Engineer: How does an antibody hold a patch where charged arginines sit beside small, greasy alanines? That is the problem posed by this (2Fe-2S)-binding protein from Sphingomonadales.

The target is: MTHQSTIESFVAERRLRPICDACVGDYLGLRPEQVAAAANRMARQHALRRFEGRCSGCCTTRIVVEAPLP

The starting Fv, numbered sequentially along each chain, is: VH: QVQLVQSGAEVKKPGASVKVSCRASGYTFTDDDIHWVRQAPGQGLEWMGWSLPEDGSTNYTQKFQGRVTLTTDTSINTAYMELSRLRPDDTAVYYCAREAFGPEGWPLLDPWGQGTLVTVSS VL: QSVLTQPPSASGSPGQSVTISCTGTSNEFGSYNSVSWYQHHPGKAPKLMIYEVSKRPSGVPDRFSGSKSGNTASLTVSGLQAEDEADYYCNSFIDVSTAVFGGGTKLTVL

Co-folded model of the target and the binder:
């Protein structure tokens, strides 16, 4: 999945700053639904964390993604 | 027009296996999980598990672990649920459903197949 | 035994409102706001009525509404019509891999 590797790289560059699917999508030119599907698969694979938190992009509480914990 | 069309009703004896098919159309079959949910007579909906056509990964509830096998055939856009060592209390309508995501990133199940009645009796 | 608790039945007269509750633990509703509601008429496929707590899919009348407060989600059906008589199930994903359903509520239109 080309979208998955692009999203993974973007989230990794943000280190421990959680970001929601919509903000990832705005930056990468993807719809929130495309980001959600890819991020859910990556969370199952432990390639990122996916949880409800405060988005560092839009400052609202929603589902967010973050690089995996060390 | 996303559609899931399931195979027809089955009658089985205890100890047998059943394999229900779910043919998908109207979307990219490999992109989304297919969930399986059953409803026994007089009971509610019971989630069984899912399979992802892209890589063949699966997840099952503990209740069905060891008896359920979820597979896909991407050449014909079809998911399968096989339940082995059938018991009379496996009598139910079995549904497939596609996992989709809303704009807030939360999953949902839409659409659902029409259901397949599996009857297990001696 | 359902993980999400719904009343087994609810009723109302045509034109009235009814609210169906769905109560989980904080593990079931805490970090995940994936509440969906499904309408199920006997012999048909379940139909998505509400997703993401309060959003309606295209084609679902605006008399169906959803909300969540704490560990309780609610489906409200206003302006009850005979066709609303069905079973209603709440659903949530409690993690990225696991779905749970409520026990269902039979809605009767008197």
């Amino acid at each position: 999945m080309t979208h998955q590797s692009t999203i993974e790289s973007f989230v990794a560059e943000r280190r421990l700053r959680p970001i929601c699917d919509a903000c990832v999508g705005d930056y990468l030119g993807l719809r929130p639904e495309q980001v959600a599907a890819a991020a859910n698969r990556m969370a199952r694979q432990h390639a990122l964390r996916r949880f409800e938190g405060r988005c560092s992009g839009c400052c609202t509480t929603r589902i967010v993604v973050e690089a995996p914990l060390p | 027009q996303v559609q899931l069309v399931q195979s027809g009703a089955e009658v089985k004896k205890p100890g047998a296996s059943v394999k229900v098919s779910c043919r998908a159309s109207g979307y990219t079959f490999t992109d989304d999980d297919i969930h399986w949910v059953r409803q026994a007579p007089g009971q509610g909906l019971e989630w069984m598990g899912w399979s992802l056509p892209e890589d063949g990964s699966t997840n099952y509830t503990q209740k069905f672990q060891g008896r359920v096998t979820l597979t896909t055939d991407t050449s014909i856009n079809t998911a399968y649920m096989e339940l082995s060592r059938l018991r009379p209390d496996d009598t139910a309508v079995y549904y497939c459903a596609r996992e989709a995501f809303g704009p807030e990133g939360w999953p949902l199940l839409d659409p659902w197949g029409q259901g397949t009645l599996v009857t297990v009796s001696s | 035994q359902s993980v999400l608790t719904q009343p087994p039945s609810a009723s109302g007269s045509p034109g009235q409102s009814v609210t169906i509750s769905c109560t989980g633990t904080s593990n079931e509703f805490g970090s995940y706001n994936s509440v969906s509601w499904y309408q199920h008429h006997p012999g048909k496929a379940p139909k998505l009525m509400i997703y993401e707590v309060s959003k309606r899919p295209s084609g679902v009348p605006d008399r169906f509404s959803g909300s969540k407060s704490g560990n309780t989600a609610s489906l409200t059906v206003s302006g009850l019509q005979a066709e609303d008589e069905a079973d209603y199930y709440c659903n949530s994903f409690i993690d990225v891999s696991t779905a749970v359903f409520g026990g269902g509520t039979k809605l009767t239109v008197l």

Analyst: It has to accommodate both charge and shape. All structures and binding changes here are computed, not measured.

Engineer: Would heavy-chain E99D with light-chain V96L bind less well than the start?

Analyst: Yes, less well in the prediction, with no reliable placement. Originally E99 forms a salt bridge with target R44, while V96 lies against target N40 and R44 and hydrogen-bonds to them through its backbone. Either the shorter acid or the larger leucine could be responsible.

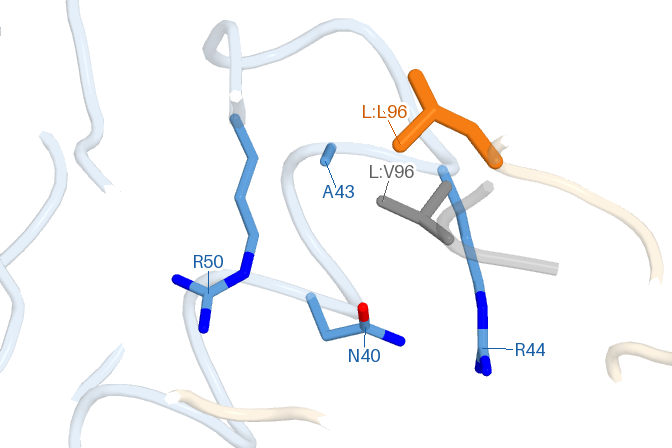
Light-chain V96L is overlaid on the earlier pose near target N40 and R44, with old side chains gray, new ones orange and target residues blue. The close-ups each come from a single predicted structure, whose polar contacts are dashed; the text goes by what most predictions agree on, which may be fewer bonds.

Engineer: Would light-chain G30A with Y32R lose grip?

Analyst: No, its predicted grip stays about the same. Neither CDR-L1 position keeps contact with the target, before or after. The start remains the working design.

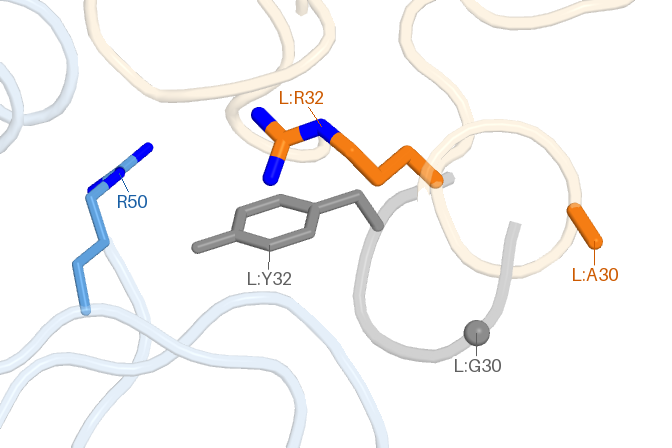
Light-chain G30A and Y32R appear with target R50.

Engineer: How should heavy-chain L52D with E99R rank?

Analyst: Above the start in predicted binding, so it becomes the working design. In CDR-H2, L52 only rests against target R41, whereas D52 forms salt bridges with both R41 and R44. Heavy-chain E54 loses its own bridge to R41, and R99 replaces a bridge to R44 with a nearby like charge. The aspartate plausibly outweighs those costs, though the mutations come together.

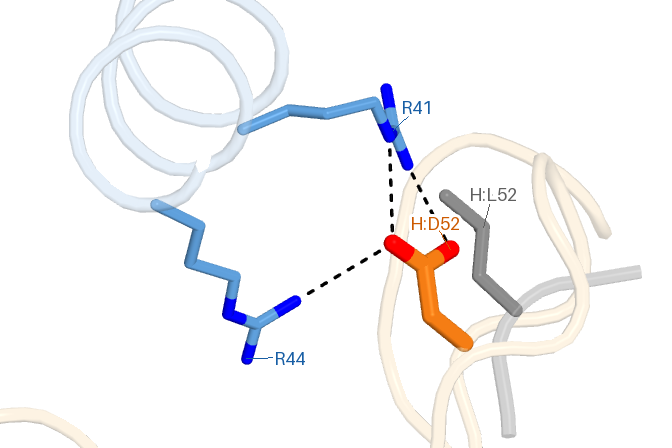
Heavy-chain L52D appears with target R41 and R44.

Engineer: Would ordering heavy-chain R99H give me a better binder?

Analyst: No, a worse one is expected. Histidine removes the like charge beside target R44 and only grazes target N40. Relieving repulsion ought to help, so the contacts leave this unexplained.

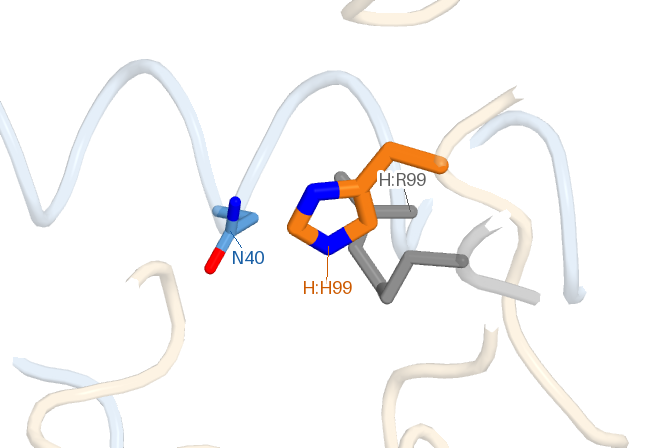
Heavy-chain R99H appears with target N40.

Engineer: Would heavy-chain F101W with G105Y bind less well?

Analyst: Yes, far less well by prediction, with no dependable pose. In CDR-H3, F101 covers target A36 and N40, and the G105 backbone hydrogen-bonds to target R50. Enlarging both may overcrowd the loop.

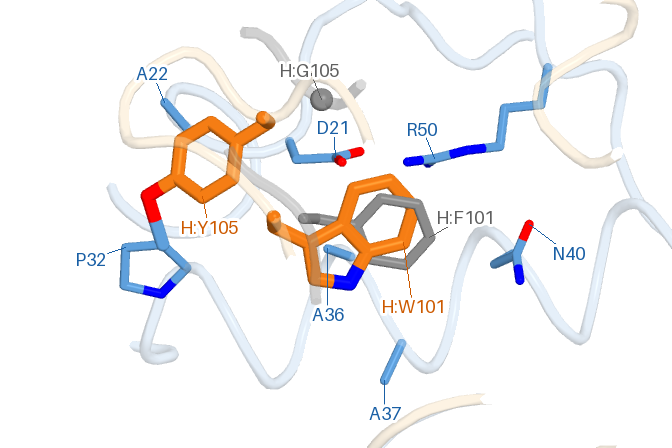
Heavy-chain F101W and G105Y appear with target residues including D21, A36, N40 and R50.

Engineer: Would heavy-chain D31Y with D33W loosen the grip?

Analyst: Yes, greatly, and the predicted docking becomes uncertain. In CDR-H1, D31 merely brushes target A37 and R41, but D33 has a salt bridge with target R44. Trading that acid for a bulky ring is the likelier cause.

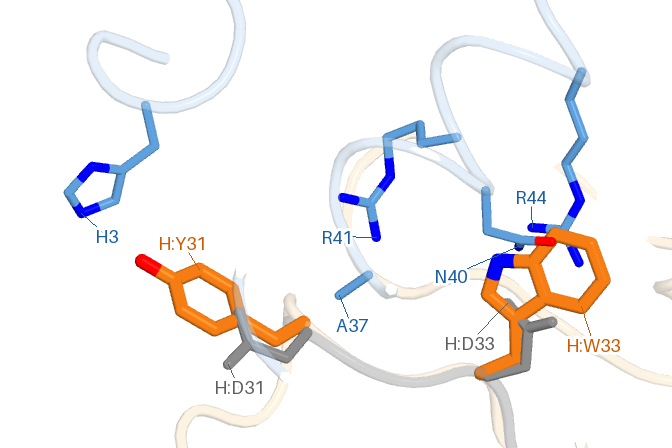
Heavy-chain D31Y and D33W are overlaid on the earlier pose near target A37, R41 and R44.

Engineer: Where does heavy-chain W50Y with G105S rank?

Analyst: Below the working design in modelled binding. Tyrosine leans on target R44 as tryptophan does. Serine hydrogen-bonds to target D21 and touches target I63, but the bond to target R50 disappears, as does the backbone pairing of heavy-chain E104 with I63. The new contacts may not repay those losses, or the smaller ring may cost something.

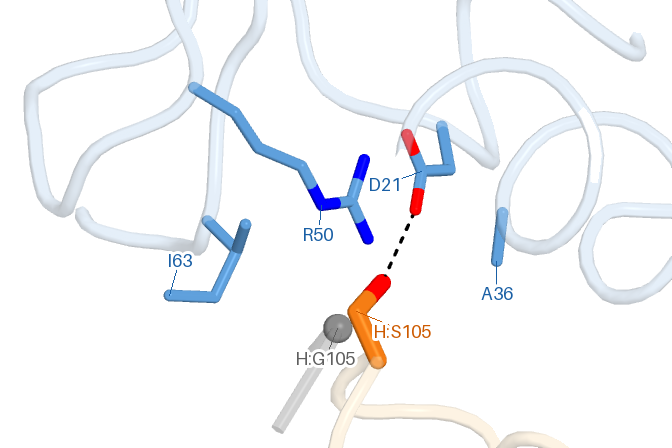
Heavy-chain G105S appears with target D21, A36, R50 and I63.

Engineer: Would heavy-chain D32F with A100S be a better binder to order?

Analyst: Yes, a far better one is predicted, and both mutations join the working design. D32 hardly reaches target A37, while F32 settles against target E33 and A37. Heavy-chain F101 also regains contact with A37. A ring probably suits this alanine surface better than an acid near E33. Position 100 stays clear of the target, though serine could contribute indirectly.

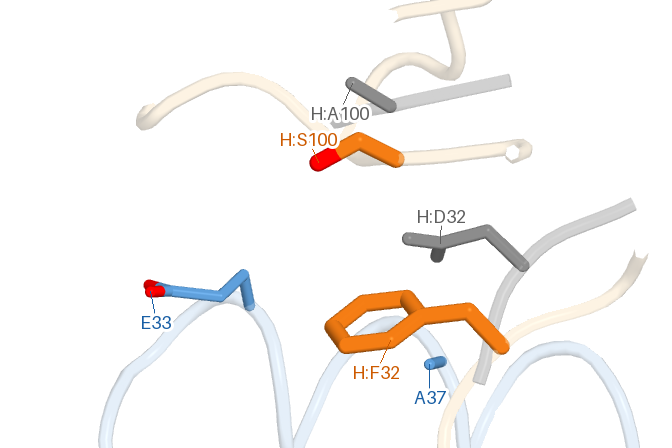
Heavy-chain D32F and A100S appear with target E33 and A37.

Engineer: Would heavy-chain T30I bind less well?

Analyst: Yes, far less well in the model. Yet this CDR-H1 position keeps its backbone hydrogen bond to target R41, and heavy-chain E54 gains a salt bridge there. The contacts don't account for the drop.

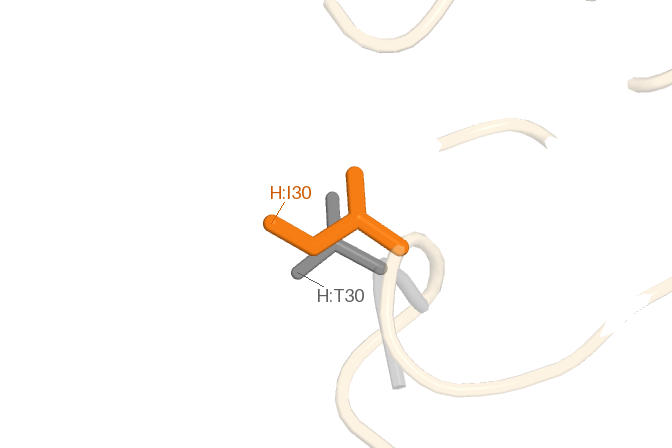
Heavy-chain T30I is shown with no target residue close enough to draw.

Engineer: Would heavy-chain E104I lose grip?

Analyst: Yes, its predicted grip loosens sharply. The backbone pairing with target I63 survives, and isoleucine lies against target R62. Losing negative charge near that arginine may matter, although the glutamate shows no salt bridge.

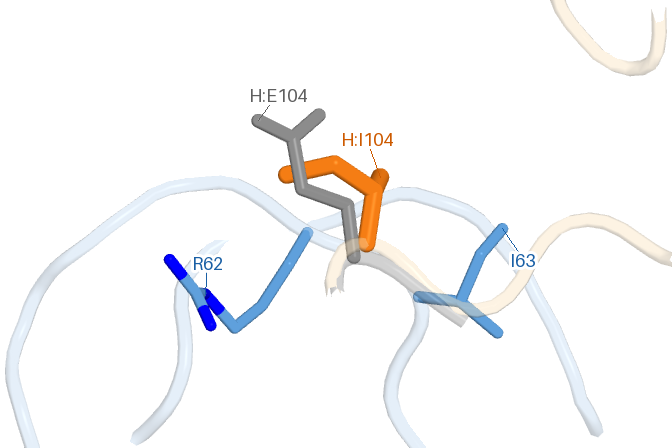
Heavy-chain E104I appears with target R62 and I63.

Engineer: How should heavy-chain W106L rank?

Analyst: Below the working design for predicted binding. Tryptophan spans target E52 and I63, both on strands, while leucine reaches only I63. The broad ring seems to supply coverage that a smaller hydrophobe cannot.

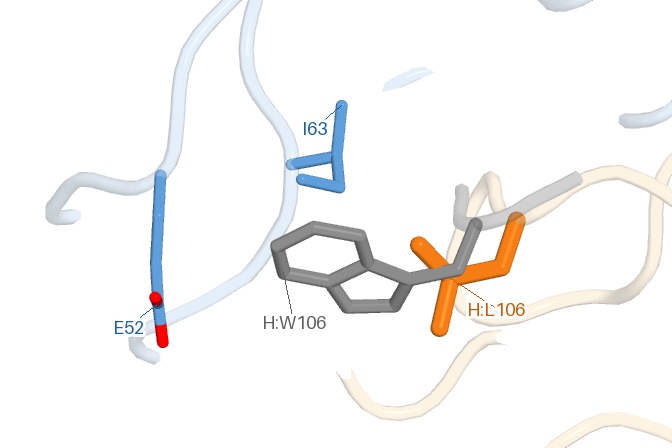
Heavy-chain W106L appears with target E52 and I63.

Engineer: Would ordering heavy-chain F101R with P103R get me a better binder?

Analyst: No, a far worse one is expected, with no trustworthy pose. F101 covers target A36, A37 and N40, and P103 skims target R62. Losing the ring, freeing the loop from proline and adding positive charge near arginines could each contribute.

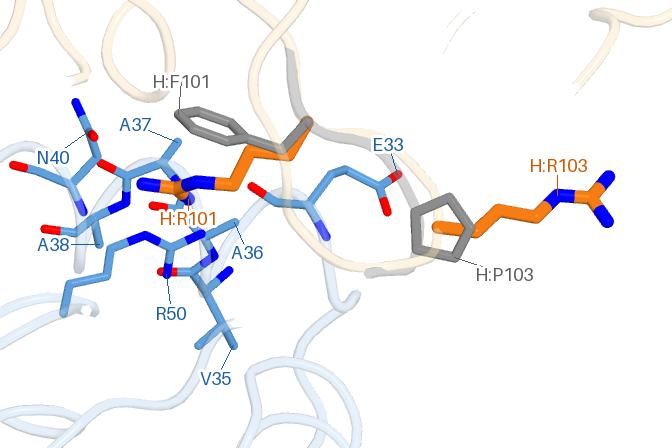
Heavy-chain F101R and P103R are overlaid on the earlier pose near target residues including A36, A37 and N40.

Engineer: Would heavy-chain D52S bind less well?

Analyst: Yes, the prediction is far weaker, and the complex no longer has a convincing arrangement. Neutral serine cannot replace aspartate's salt bridges with target R41 and R44. This mutation stands alone, so it is good evidence that the acid matters.

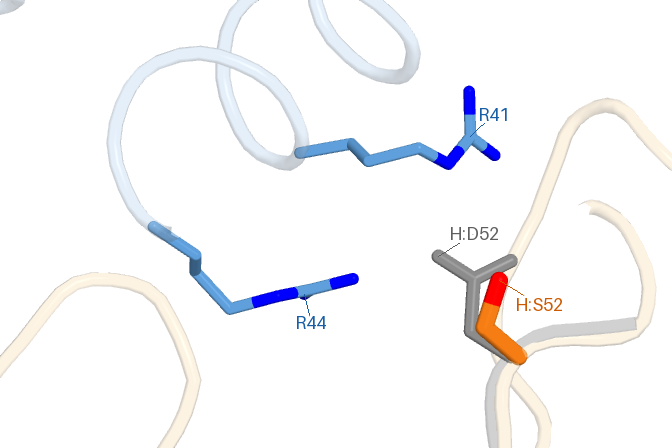
Heavy-chain D52S is overlaid on the earlier pose near target R41 and R44.

Engineer: Would heavy-chain P107Q loosen the grip?

Analyst: No, the modelled grip tightens, and Q107 enters the working design. Proline makes no lasting contact, and glutamine only just reaches target N40. That explains little, though removing proline might let CDR-H3 settle more comfortably.

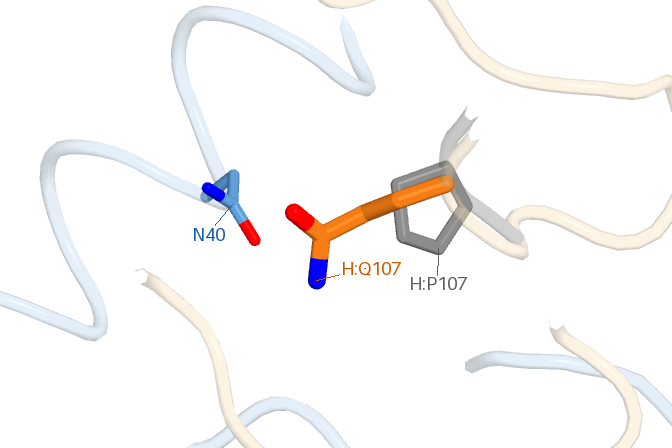
Heavy-chain P107Q appears with target N40.

Engineer: Where does heavy-chain G105N with light-chain S97Y rank?

Analyst: Far below the working design in predicted binding. Asparagine keeps the bond to target R50 and adds contacts with target D21 and I63. Tyrosine rests on target R44 and bonds to its backbone, where serine scarcely reaches. However, heavy-chain E104 loses its pairing with I63, and heavy-chain W106 leaves target E52. The added bulk may displace CDR-H3.

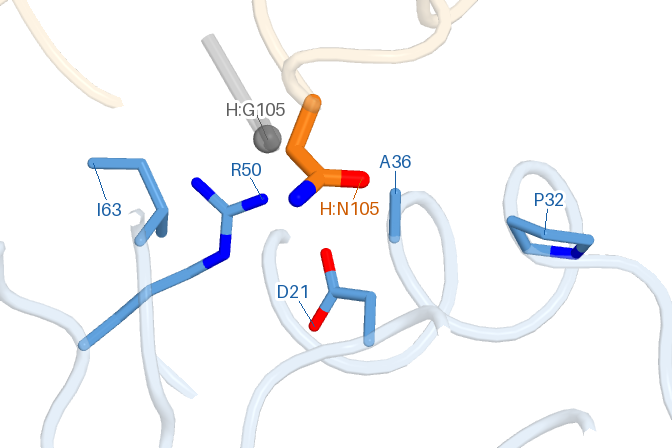
Heavy-chain G105N appears with target D21, P32, A36, R50 and I63.

Engineer: Would ordering heavy-chain T30I on this background give me a better binder?

Analyst: No, an equivalent one is predicted, so T30 stays. Here threonine only grazes target R41, while I30 makes a backbone hydrogen bond to it and heavy-chain E54 again gains a salt bridge. The earlier large penalty is absent, so the effect may depend on background, or the predictions may be variable.

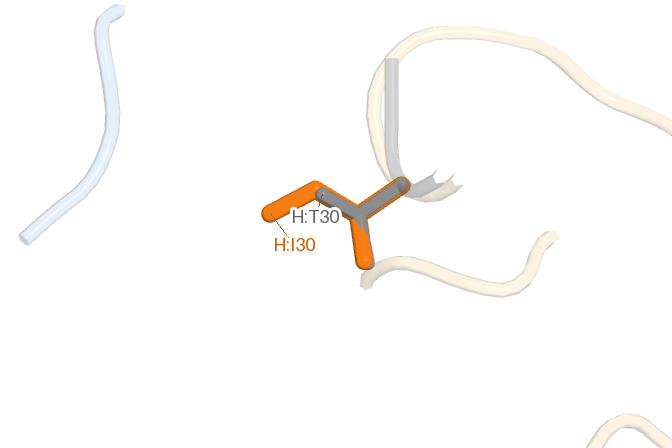
Heavy-chain T30I is shown without any target residue in drawing range.

Engineer: Would heavy-chain F101T with light-chain S97E bind less well?

Analyst: Yes, far less well by prediction. Threonine touches target A36 and hydrogen-bonds to target N40, but gives up A37, which heavy-chain F32 also leaves. Glutamate moves from serine's faint touch to lying against target R44, without a salt bridge. Uncovering A37 is a plausible cause, though neither mutation is isolated.

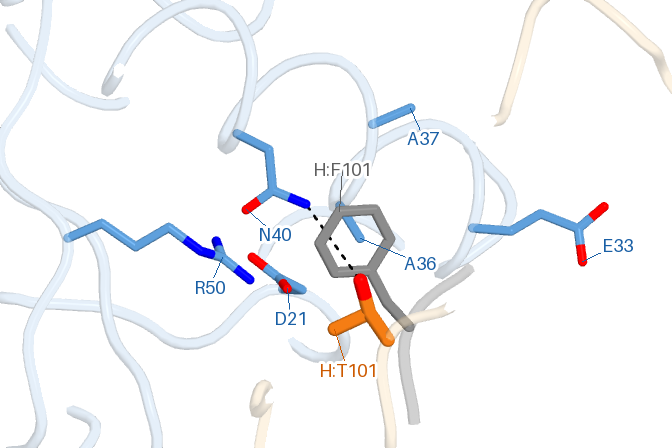
Heavy-chain F101T appears with target residues including A36, A37 and N40.

Engineer: Would heavy-chain F32W lose grip?

Analyst: Yes, its predicted grip loosens. Tryptophan meets target E33 and A37 just as phenylalanine does, so the contacts offer no clear reason. The larger ring may simply fit less neatly.

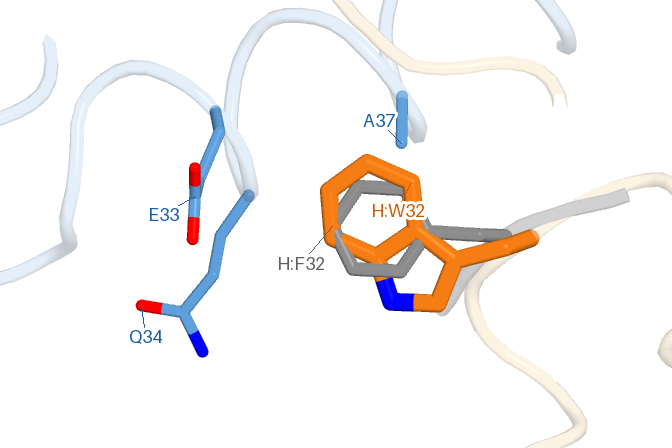
Heavy-chain F32W appears with target E33, Q34 and A37.

Engineer: Which design is best overall?

Analyst: The one with heavy-chain D32F, L52D, E99R, A100S and P107Q. It is predicted to bind far better than the start, with a confidently modelled interface.

Its sequence is: VH: QVQLVQSGAEVKKPGASVKVSCRASGYTFTDFDIHWVRQAPGQGLEWMGWSDPEDGSTNYTQKFQGRVTLTTDTSINTAYMELSRLRPDDTAVYYCARRSFGPEGWQLLDPWGQGTLVTVSS VL: QSVLTQPPSASGSPGQSVTISCTGTSNEFGSYNSVSWYQHHPGKAPKLMIYEVSKRPSGVPDRFSGSKSGNTASLTVSGLQAEDEADYYCNSFIDVSTAVFGGGTKLTVL

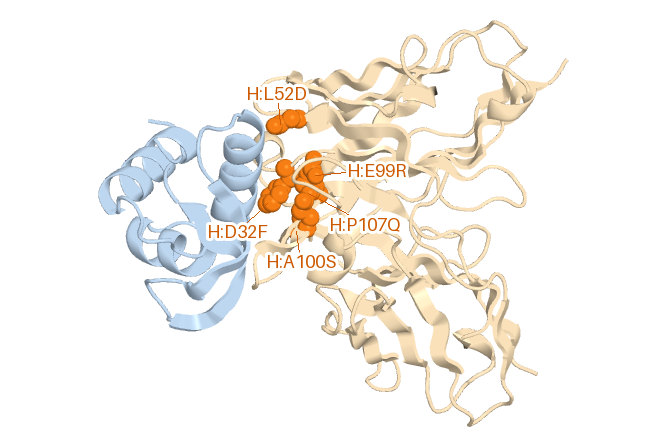
The final complex shows the target in pale blue, the binder in pale orange and side chains differing from the start as orange spheres.

Engineer: What does this target want from a binder?

Analyst: The predictions favor acids facing target R41 and R44, most clearly heavy-chain D52, supported by heavy-chain D33. Heavy-chain W50 and light-chain V96 flank R44. Over the helix surface from target E33 to N40, they favor phenylalanines at heavy-chain 32 and 101. At the target's strands, they favor heavy-chain E104 and W106, with G105 between them, preserving backbone bonds to target I63 and R50. Heavy-chain 99 prefers arginine to histidine, and 107 glutamine to proline, for unclear reasons.

Avoid neutralizing heavy-chain D52 or E104, shrinking W106 or enlarging F32. Be wary of replacing F101 or G105, though those changes only appear in pairs, and of gaining side-chain contacts at the expense of backbone pairing.